The binder covers a largely hydrophobic surface of the DUF4253 domain-containing protein from Sporofaciens musculi, made up of a short helix, the loop after it and neighboring strands. It is an 83-residue minibinder. Nothing here has been assayed, so structures and effects on binding are all model predictions.

Target: MAEDTLLLELPVKNPWEIIAYLPMGGWNDCPAPEEMISICKYWYEKYQAVPATFTSDVLEFYAPAGLNKEDSLEAAKEHYAFCTDRIDQGTRTCKVSELAAGLEESNVWYFWWD

Starting binder: QSLAELALEFQRKLRKENGGGKLSKKQQREFMRWVLKNAKKHKGEPSDKIHGNAIMVFLALEEDPAIAKRVSYEEAVKFVESQ

Here is the predicted structure of the unmutated complex.
């Protein structure tokens, strides 16, 4: 079943500023909003990844250029630090290398926190 | 004080009311209603560089059609990619 989707226009100059407008951050292993903003800026500058969709407990990024193998491995380590459950609950093998292989094939970065 | 800074302050206030934990569904709705209302007031201010758009999916949640549009997921993706 497809969920209803709402399109929002937010008054931001830079994509990482979107995080300030999300009701997300600061629980369990989820970074505080200010930390998320810093991480989003870092990923924008490094990978041109932008926050794109969210729900109450999911945040997804769009990475238009994709990642080569070396960058995919590095990004997967960064993903694990940002969202431990992305690997520990979100992969079959619970290994960084599994996520890295997925990142080579996908322009969408999926994060979820309990 | 920027709108983004006001939003962060409001979220911090809501988290303090919750003892520093995850916002309840009601608090998330309250925060998002505040965002939608205030983003409408600022609509039309240009981004110099990049327009950031958030697509919010509310399962069985309220929506405000005045500043949020119901679209298909494919339409939302195309919009984000066109920015």
């Amino acid at each position: 079943m497809a969920e209803d989707t709402l399109l929002l226009e937010l008054p931001v100059k830079n994509p990482w500023e979107i995080i300030a407008y999300l009701p997300m951050g600061g629980w369990n292993d989820c970074p505080a909003p200010e930390e998320m903003i810093s991480i989003c800026k870092y990923w924008y500058e490094k990978y041109q990844a932008v926050p794109a969709t969210f729900t109450s407990d999911v945040l997804e990024f769009y990475a238009p250029a994709g990642l080569n193998k070396e960058d995919s491995l590095e990004a997967a380590k960064e993903h694990y630090a940002f969202c431990t459950d992305r690997i520990d609950q979100g992969t079959r093998t619970c290994k960084v290398s599994e996520l890295a292989a997925g990142l080579e094939e996908s322009n969408v970065w999926y994060f979820w926190w309990d | 004080q920027s709108l983004a800074e006001l939003a962060l302050e409001f979220q911090r206030k809501l988290r303090k009311e919750n003892g520093g934990g995850k916002l309840s569904k009601k608090q998330q709705r309250e925060f998002m209603r505040w965002v939608l209302k205030n983003a409408k007031k600022h609509k039309g201010e240009p981004s110099d560089k990049i327009h950031g758009n958030a697509i919010m999916v509310f399962l069985a949640l309220e929506e405000d059609p005045a500043i949020a549009k119901r679209v298909s997921y494919e339409e939302a993706v195309k919009f984000v990619e066109s920015q």

Each step makes substitutions in the parent, meaning the best design so far. Substituted residues belong to the binder, and the partners they touch belong to the target.

## Step 1: Q11I, I50D, N53V, E81W

Q11 hydrogen-bonds to the backbone of target L22 and M24, E81 touches Y62, and I50 and N53 only graze the surface. Predicted affinity falls relative to the parent. No reliable binding mode emerges. Isoleucine cannot make Q11's hydrogen bonds, but any of these substitutions could be responsible.

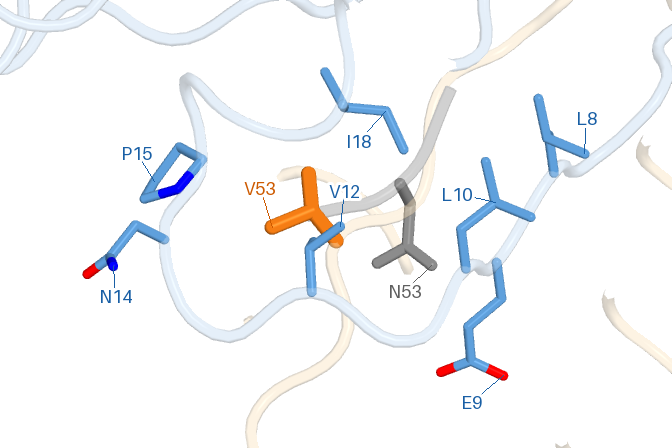
N53V near target L8, L10 and I18, with the old side chain gray, the new one orange and target residues blue. These views use one predicted model apiece and draw its polar contacts as dashes; the text goes by what most predictions agree on, which may be fewer bonds.

## Step 2: F31Y

F31, in helix 2, lies against target Y21, L22 and P23. With tyrosine modeled there, the complex is destabilized. The ring keeps its partners and gains a hydrogen bond to the A20 backbone, so the contacts don't explain the loss.

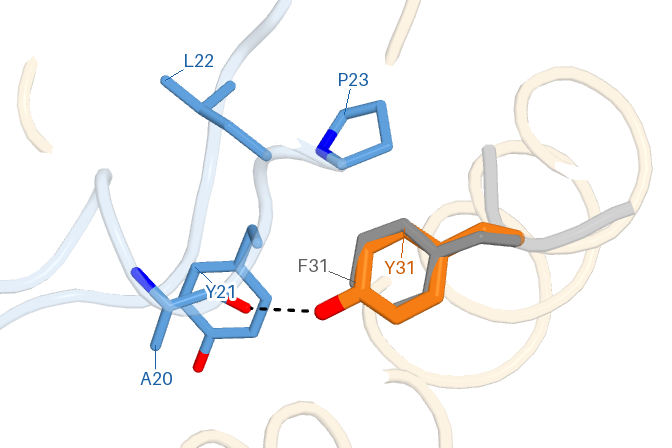
F31Y beside target A20, Y21, L22 and P23.

## Step 3: R70E

Loop residue R70 forms a salt bridge with target D4. The variant is predicted to bind worse than the parent. E70 finds no lasting partner, and binder K69 loses its backbone bond to target L7. Repulsion between the two acids may loosen this loop.

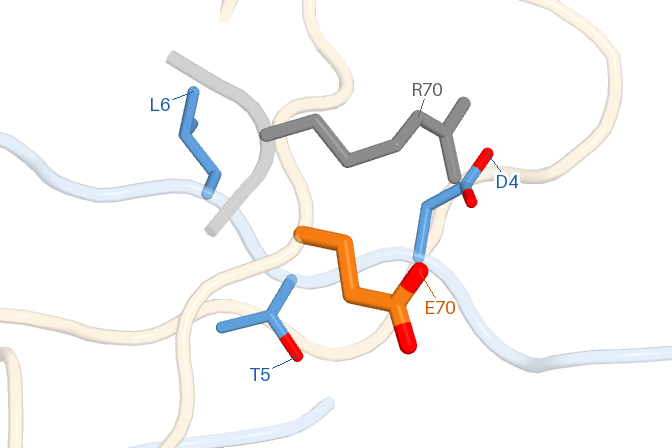
R70E near target D4, T5 and L6.

## Step 4: L3M, R15K, Q28G, M32E

L3 touches target Y21 and R15 touches P33, while Q28 and M32 both cover P23. Computed affinity drops sharply, and the binder has no dependable placement. Glycine may weaken helix 2, and glutamate puts charge against a nonpolar patch, though neither is tested alone.

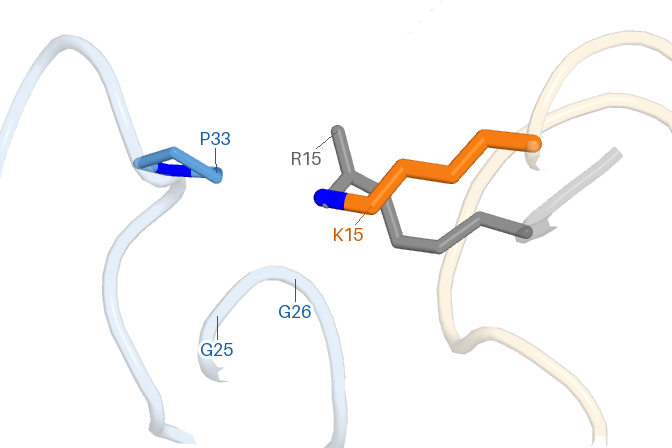
R15K near target G25, G26 and P33.

## Step 5: A7V

A7, in helix 1, sits against target Y21. Predicted affinity is greatly diminished, with no convincing docked structure. Branched valine probably doesn't fit where the helix approaches the ring so closely.

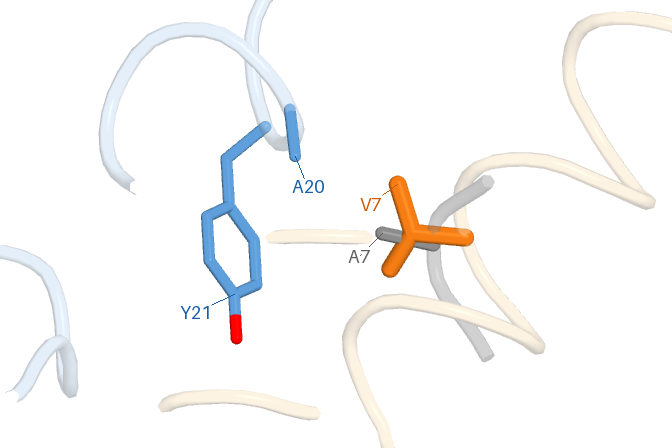
A7V beside target A20 and Y21.

## Step 6: A4V, F31Y, G52I

A4 and F31 both contact target Y21, and strand residue G52 skims L10 and V12. The modeled complex is stabilized, making this the new parent.

V4 touches E17 and Y21, and Y31 again bonds to A20. I52 pairs with the L8 backbone and nestles among I18, P51, A52 and F54. Since F31Y alone did worse, the added hydrophobic bulk is the likelier help, but neither V4 nor I52 is isolated.

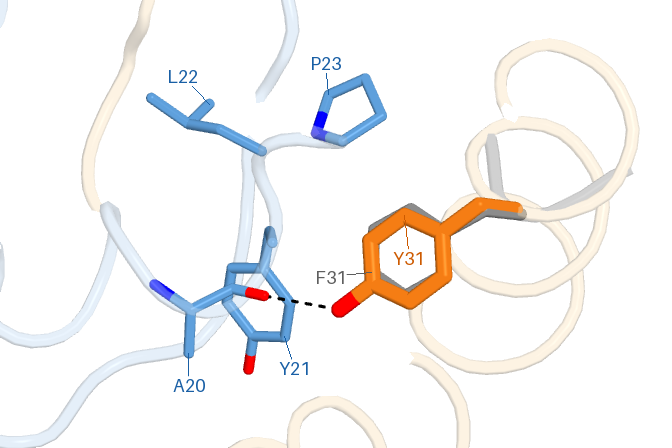
F31Y with target A20, Y21, L22 and P23.

## Step 7: K22R, D48Q, H51L, V80L

K22 rests on target W27, D48 pairs with the V12 backbone, H51 hydrogen-bonds to E9, and V80 touches Y62. The variant is predicted to bind better and becomes the parent.

The binder's strand slides along the target: Q48 now pairs with L10, and binder P46 takes over V12. L51 contacts T5, L7 and T53 and makes backbone bonds to A52 and F54. R22 stays on W27, while L80 makes only light contact. The new strand register plausibly explains the shared gain.

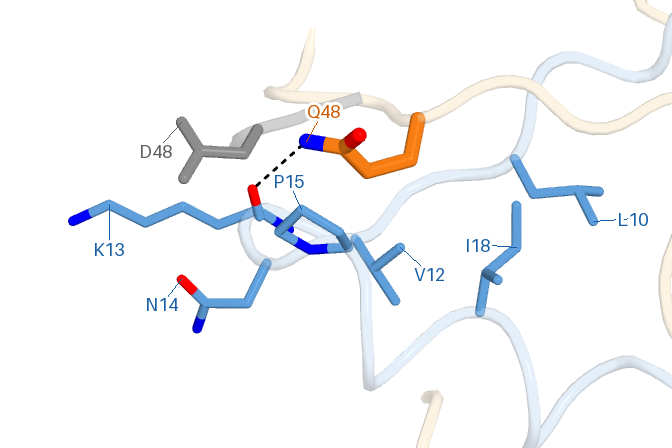
D48Q near target L10, V12, K13 and P15, with the old binder overlaid on the new pose.

## Step 8: A66S

Loop residue A66 only brushes target E9. Computed affinity improves, so S66 is carried forward. Serine has no persistent target contact, although binder Q28 gains hydrogen bonds to target S56 and the P23 backbone. The effect is presumably indirect.

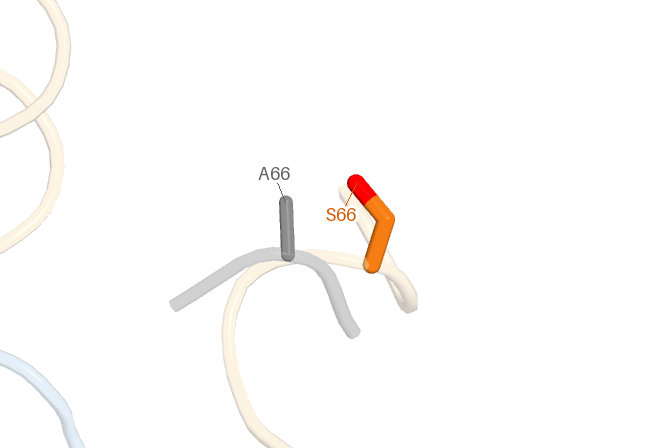
A66S, with the old binder overlaid on the new pose and no target residue close enough to draw.

## Step 9: R22K, L51F, V71A

R22 touches target W27 and now forms a salt bridge with D57. L51 lies across T5, L7 and T53, and V71 also contacts T5. Predicted affinity falls far below the parent's.

K22 loses the salt bridge, A71 keeps only its backbone bond, and binder Q28 loses its hydrogen bonds. F51 keeps leucine's partners, though its ring may crowd them.

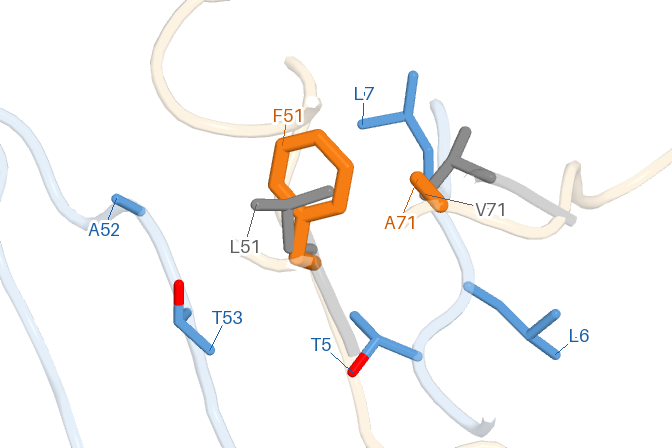
L51F and V71A beside target T5, L7, A52 and T53.

## Step 10: Q28I, Y31L, R70Y

Q28 bonds to target P23 and S56, Y31 spans A20 through P23, and R70 pairs with D4. In the model, these substitutions destabilize the complex. I28 and L31 touch only P23, and Y70 trades the salt bridge for contact with E3 and L6. Lost polar bonds and thinner coverage of Y21 may both contribute.

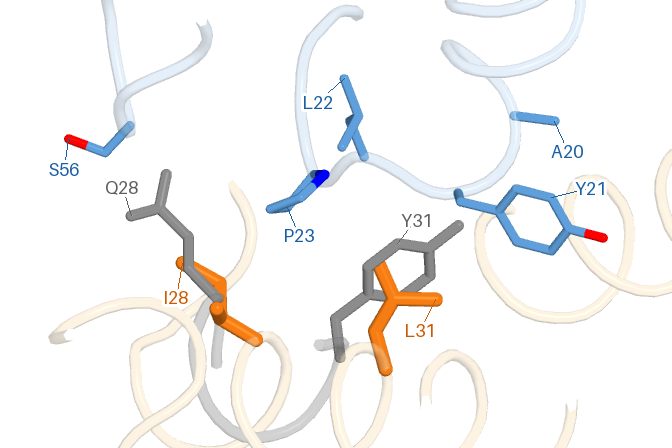
Y31L and Q28I near target Y21, P23 and S56.

## Step 11: Y31F

Y31 covers target Y21, L22 and P23, with its hydroxyl bonded to the A20 backbone. The variant is predicted to bind about as well as the parent, which stays. F31 keeps the ring contacts, and binder Q11 picks up a bond to target A20. As in step 2, the hydroxyl seems to bring no benefit.

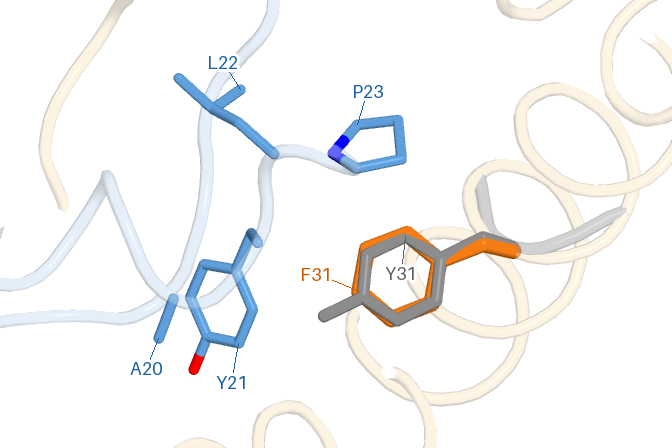
Y31F beside target A20, Y21, L22 and P23.

## Step 12: Q48H, N53L, M56V, A68Y

Q48 lies along target V12 through P15, N53 bonds to E3, M56 touches F54 and S56, and A68 touches L6. Computed affinity worsens. H48 turns toward I18 and P51, and Y68 adds L8, but L53 loses the E3 bond and V56 loses contact. Those losses may outweigh the gains.

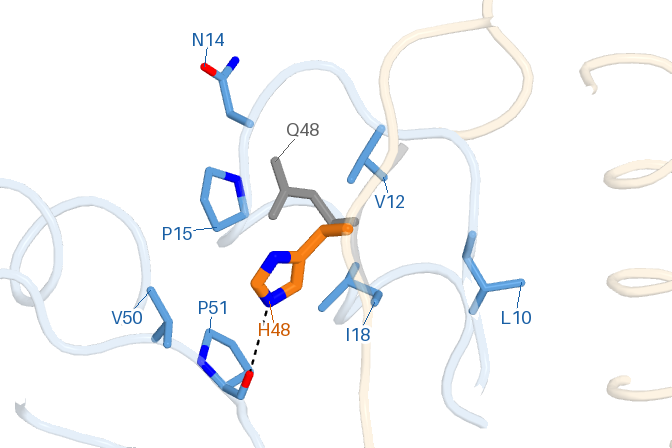
Q48H near target L10, P15, I18 and P51.

## Step 13: R22Q

R22 contacts target W27 and pairs with D57. Predicted affinity is essentially retained, and the parent stands. Q22 still touches W27, which suggests that the salt bridge is dispensable and that its loss alone doesn't explain step 9.

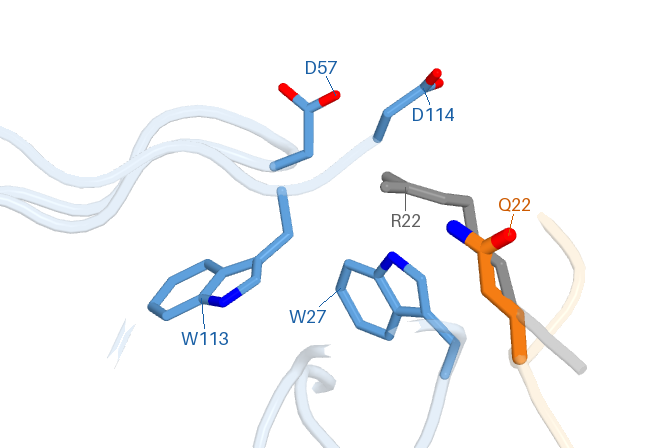
R22Q near target W27 and D57.

## Step 14: L6E, Y31F, Q48V, N53G

Binder L6 has no regular target partner. Y31 bonds to target A20, Q48 to the K13 backbone, and N53 to E3. The modeled complex is less stable. E6 remains off the interface, and the other positions lose those side-chain bonds. Y31F was neutral alone, so the cost probably lies elsewhere, perhaps in a floppier strand with G53.

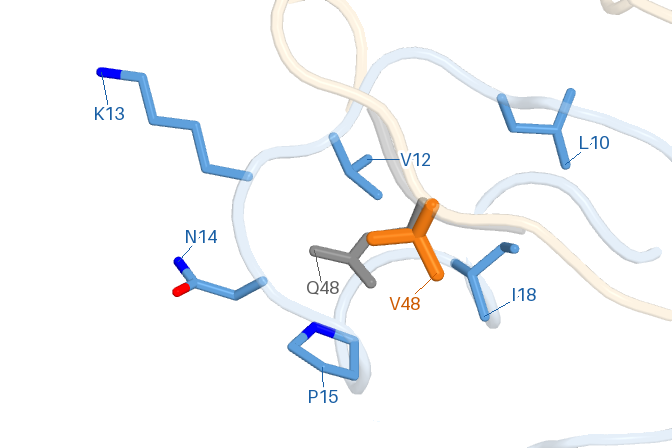
Q48V near target V12, K13, P15 and I18.

## Step 15: Q48K

Q48 pairs with the target L10 backbone, and its side chain bonds to K13. The variant looks neither better nor worse in the prediction, so Q48 stays. K48 keeps the L10 pairing, touches P15 and I18, and bonds to the P51 backbone. A long polar side chain apparently has alternatives here.

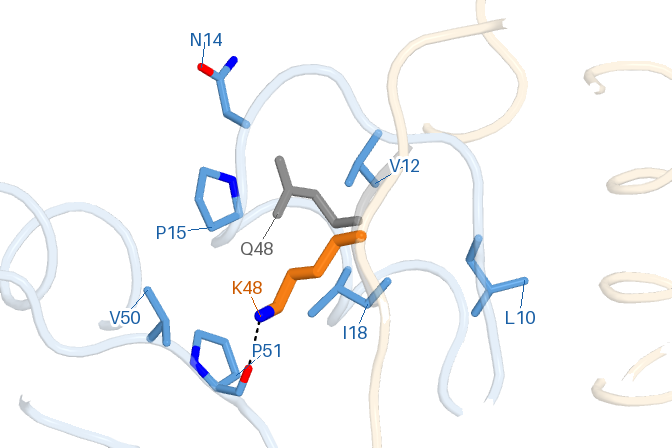
Q48K near target L10, P15, I18 and P51.

## Step 16: Y31F, G44P, I50A, L51E

Y31 covers target Y21 through P23, and G44 is off the interface. I50 sits among I18, L22 and P51 through T53, while L51 covers T5, L7 and T53. Computed affinity worsens greatly.

The binder repositions, with A50 out of contact and E51 merely grazing V12. F31 keeps its ring contacts. Stripping the strand's hydrophobic anchors is the likeliest cause, though P44 could also distort the preceding loop.

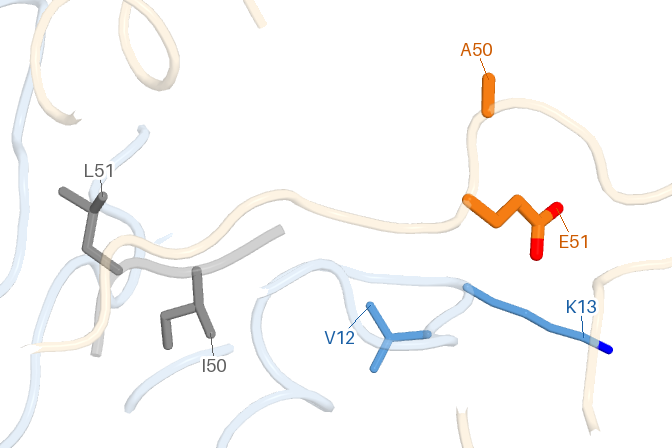
L51E and I50A near target V12 and K13, with the old binder overlaid on the new pose.

## Step 17: R15L, L36A, Q48L, L80V

R15 bonds to the target G25 backbone, L36 touches L8, Q48 bonds to K13, and L80 touches Y62. Predicted affinity is far below the parent's. L15 and L48 lose those hydrogen bonds and A36 loses contact, while V80 still reaches Y62. Several losses may be adding up.

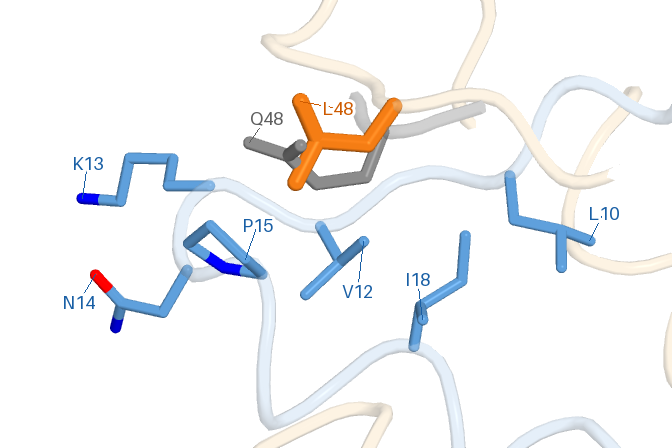
Q48L near target L10, V12, K13 and P15.

## What this target wants

The best design comes from step 8 and carries A4V, K22R, F31Y, D48Q, H51L, G52I, A66S and V80L. It is predicted to bind far better than the starting binder, with a confidently modeled interface.

Final binder: QSLVELALEFQRKLRKENGGGRLSKKQQREYMRWVLKNAKKHKGEPSQKILINAIMVFLALEEDPSIAKRVSYEEAVKFLESQ

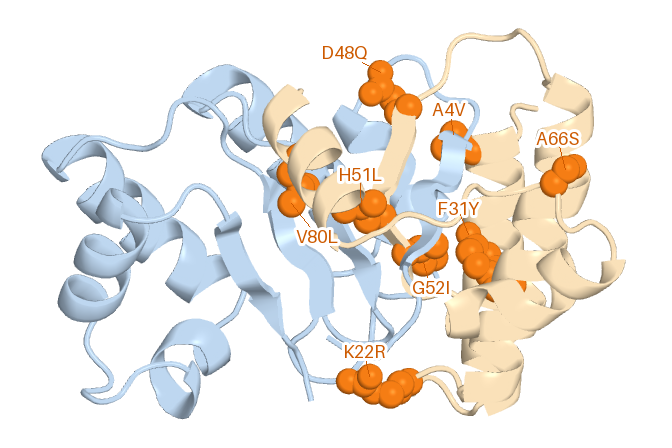
The final complex, with the target pale blue, the binder pale orange and side chains that differ from the start as orange spheres.

The predictions favor helices enclosing target Y21 and P23, with small alanine at binder position 7 and an aromatic ring at 31. They also favor a binder strand paired with the target's backbone and anchored by aliphatic I50, L51 and I52, although that evidence comes from grouped substitutions.

Around this core, the favored design has hydrogen-bonding side chains at binder positions 11, 15, 28 and 53, and arginine at 70 facing target D4. Position 22 accepts arginine or glutamine, and 48 accepts glutamine or lysine. The models argue against branching at 7, an acid at 70 and, less directly, shrinking or charging the binder's hydrophobic anchors.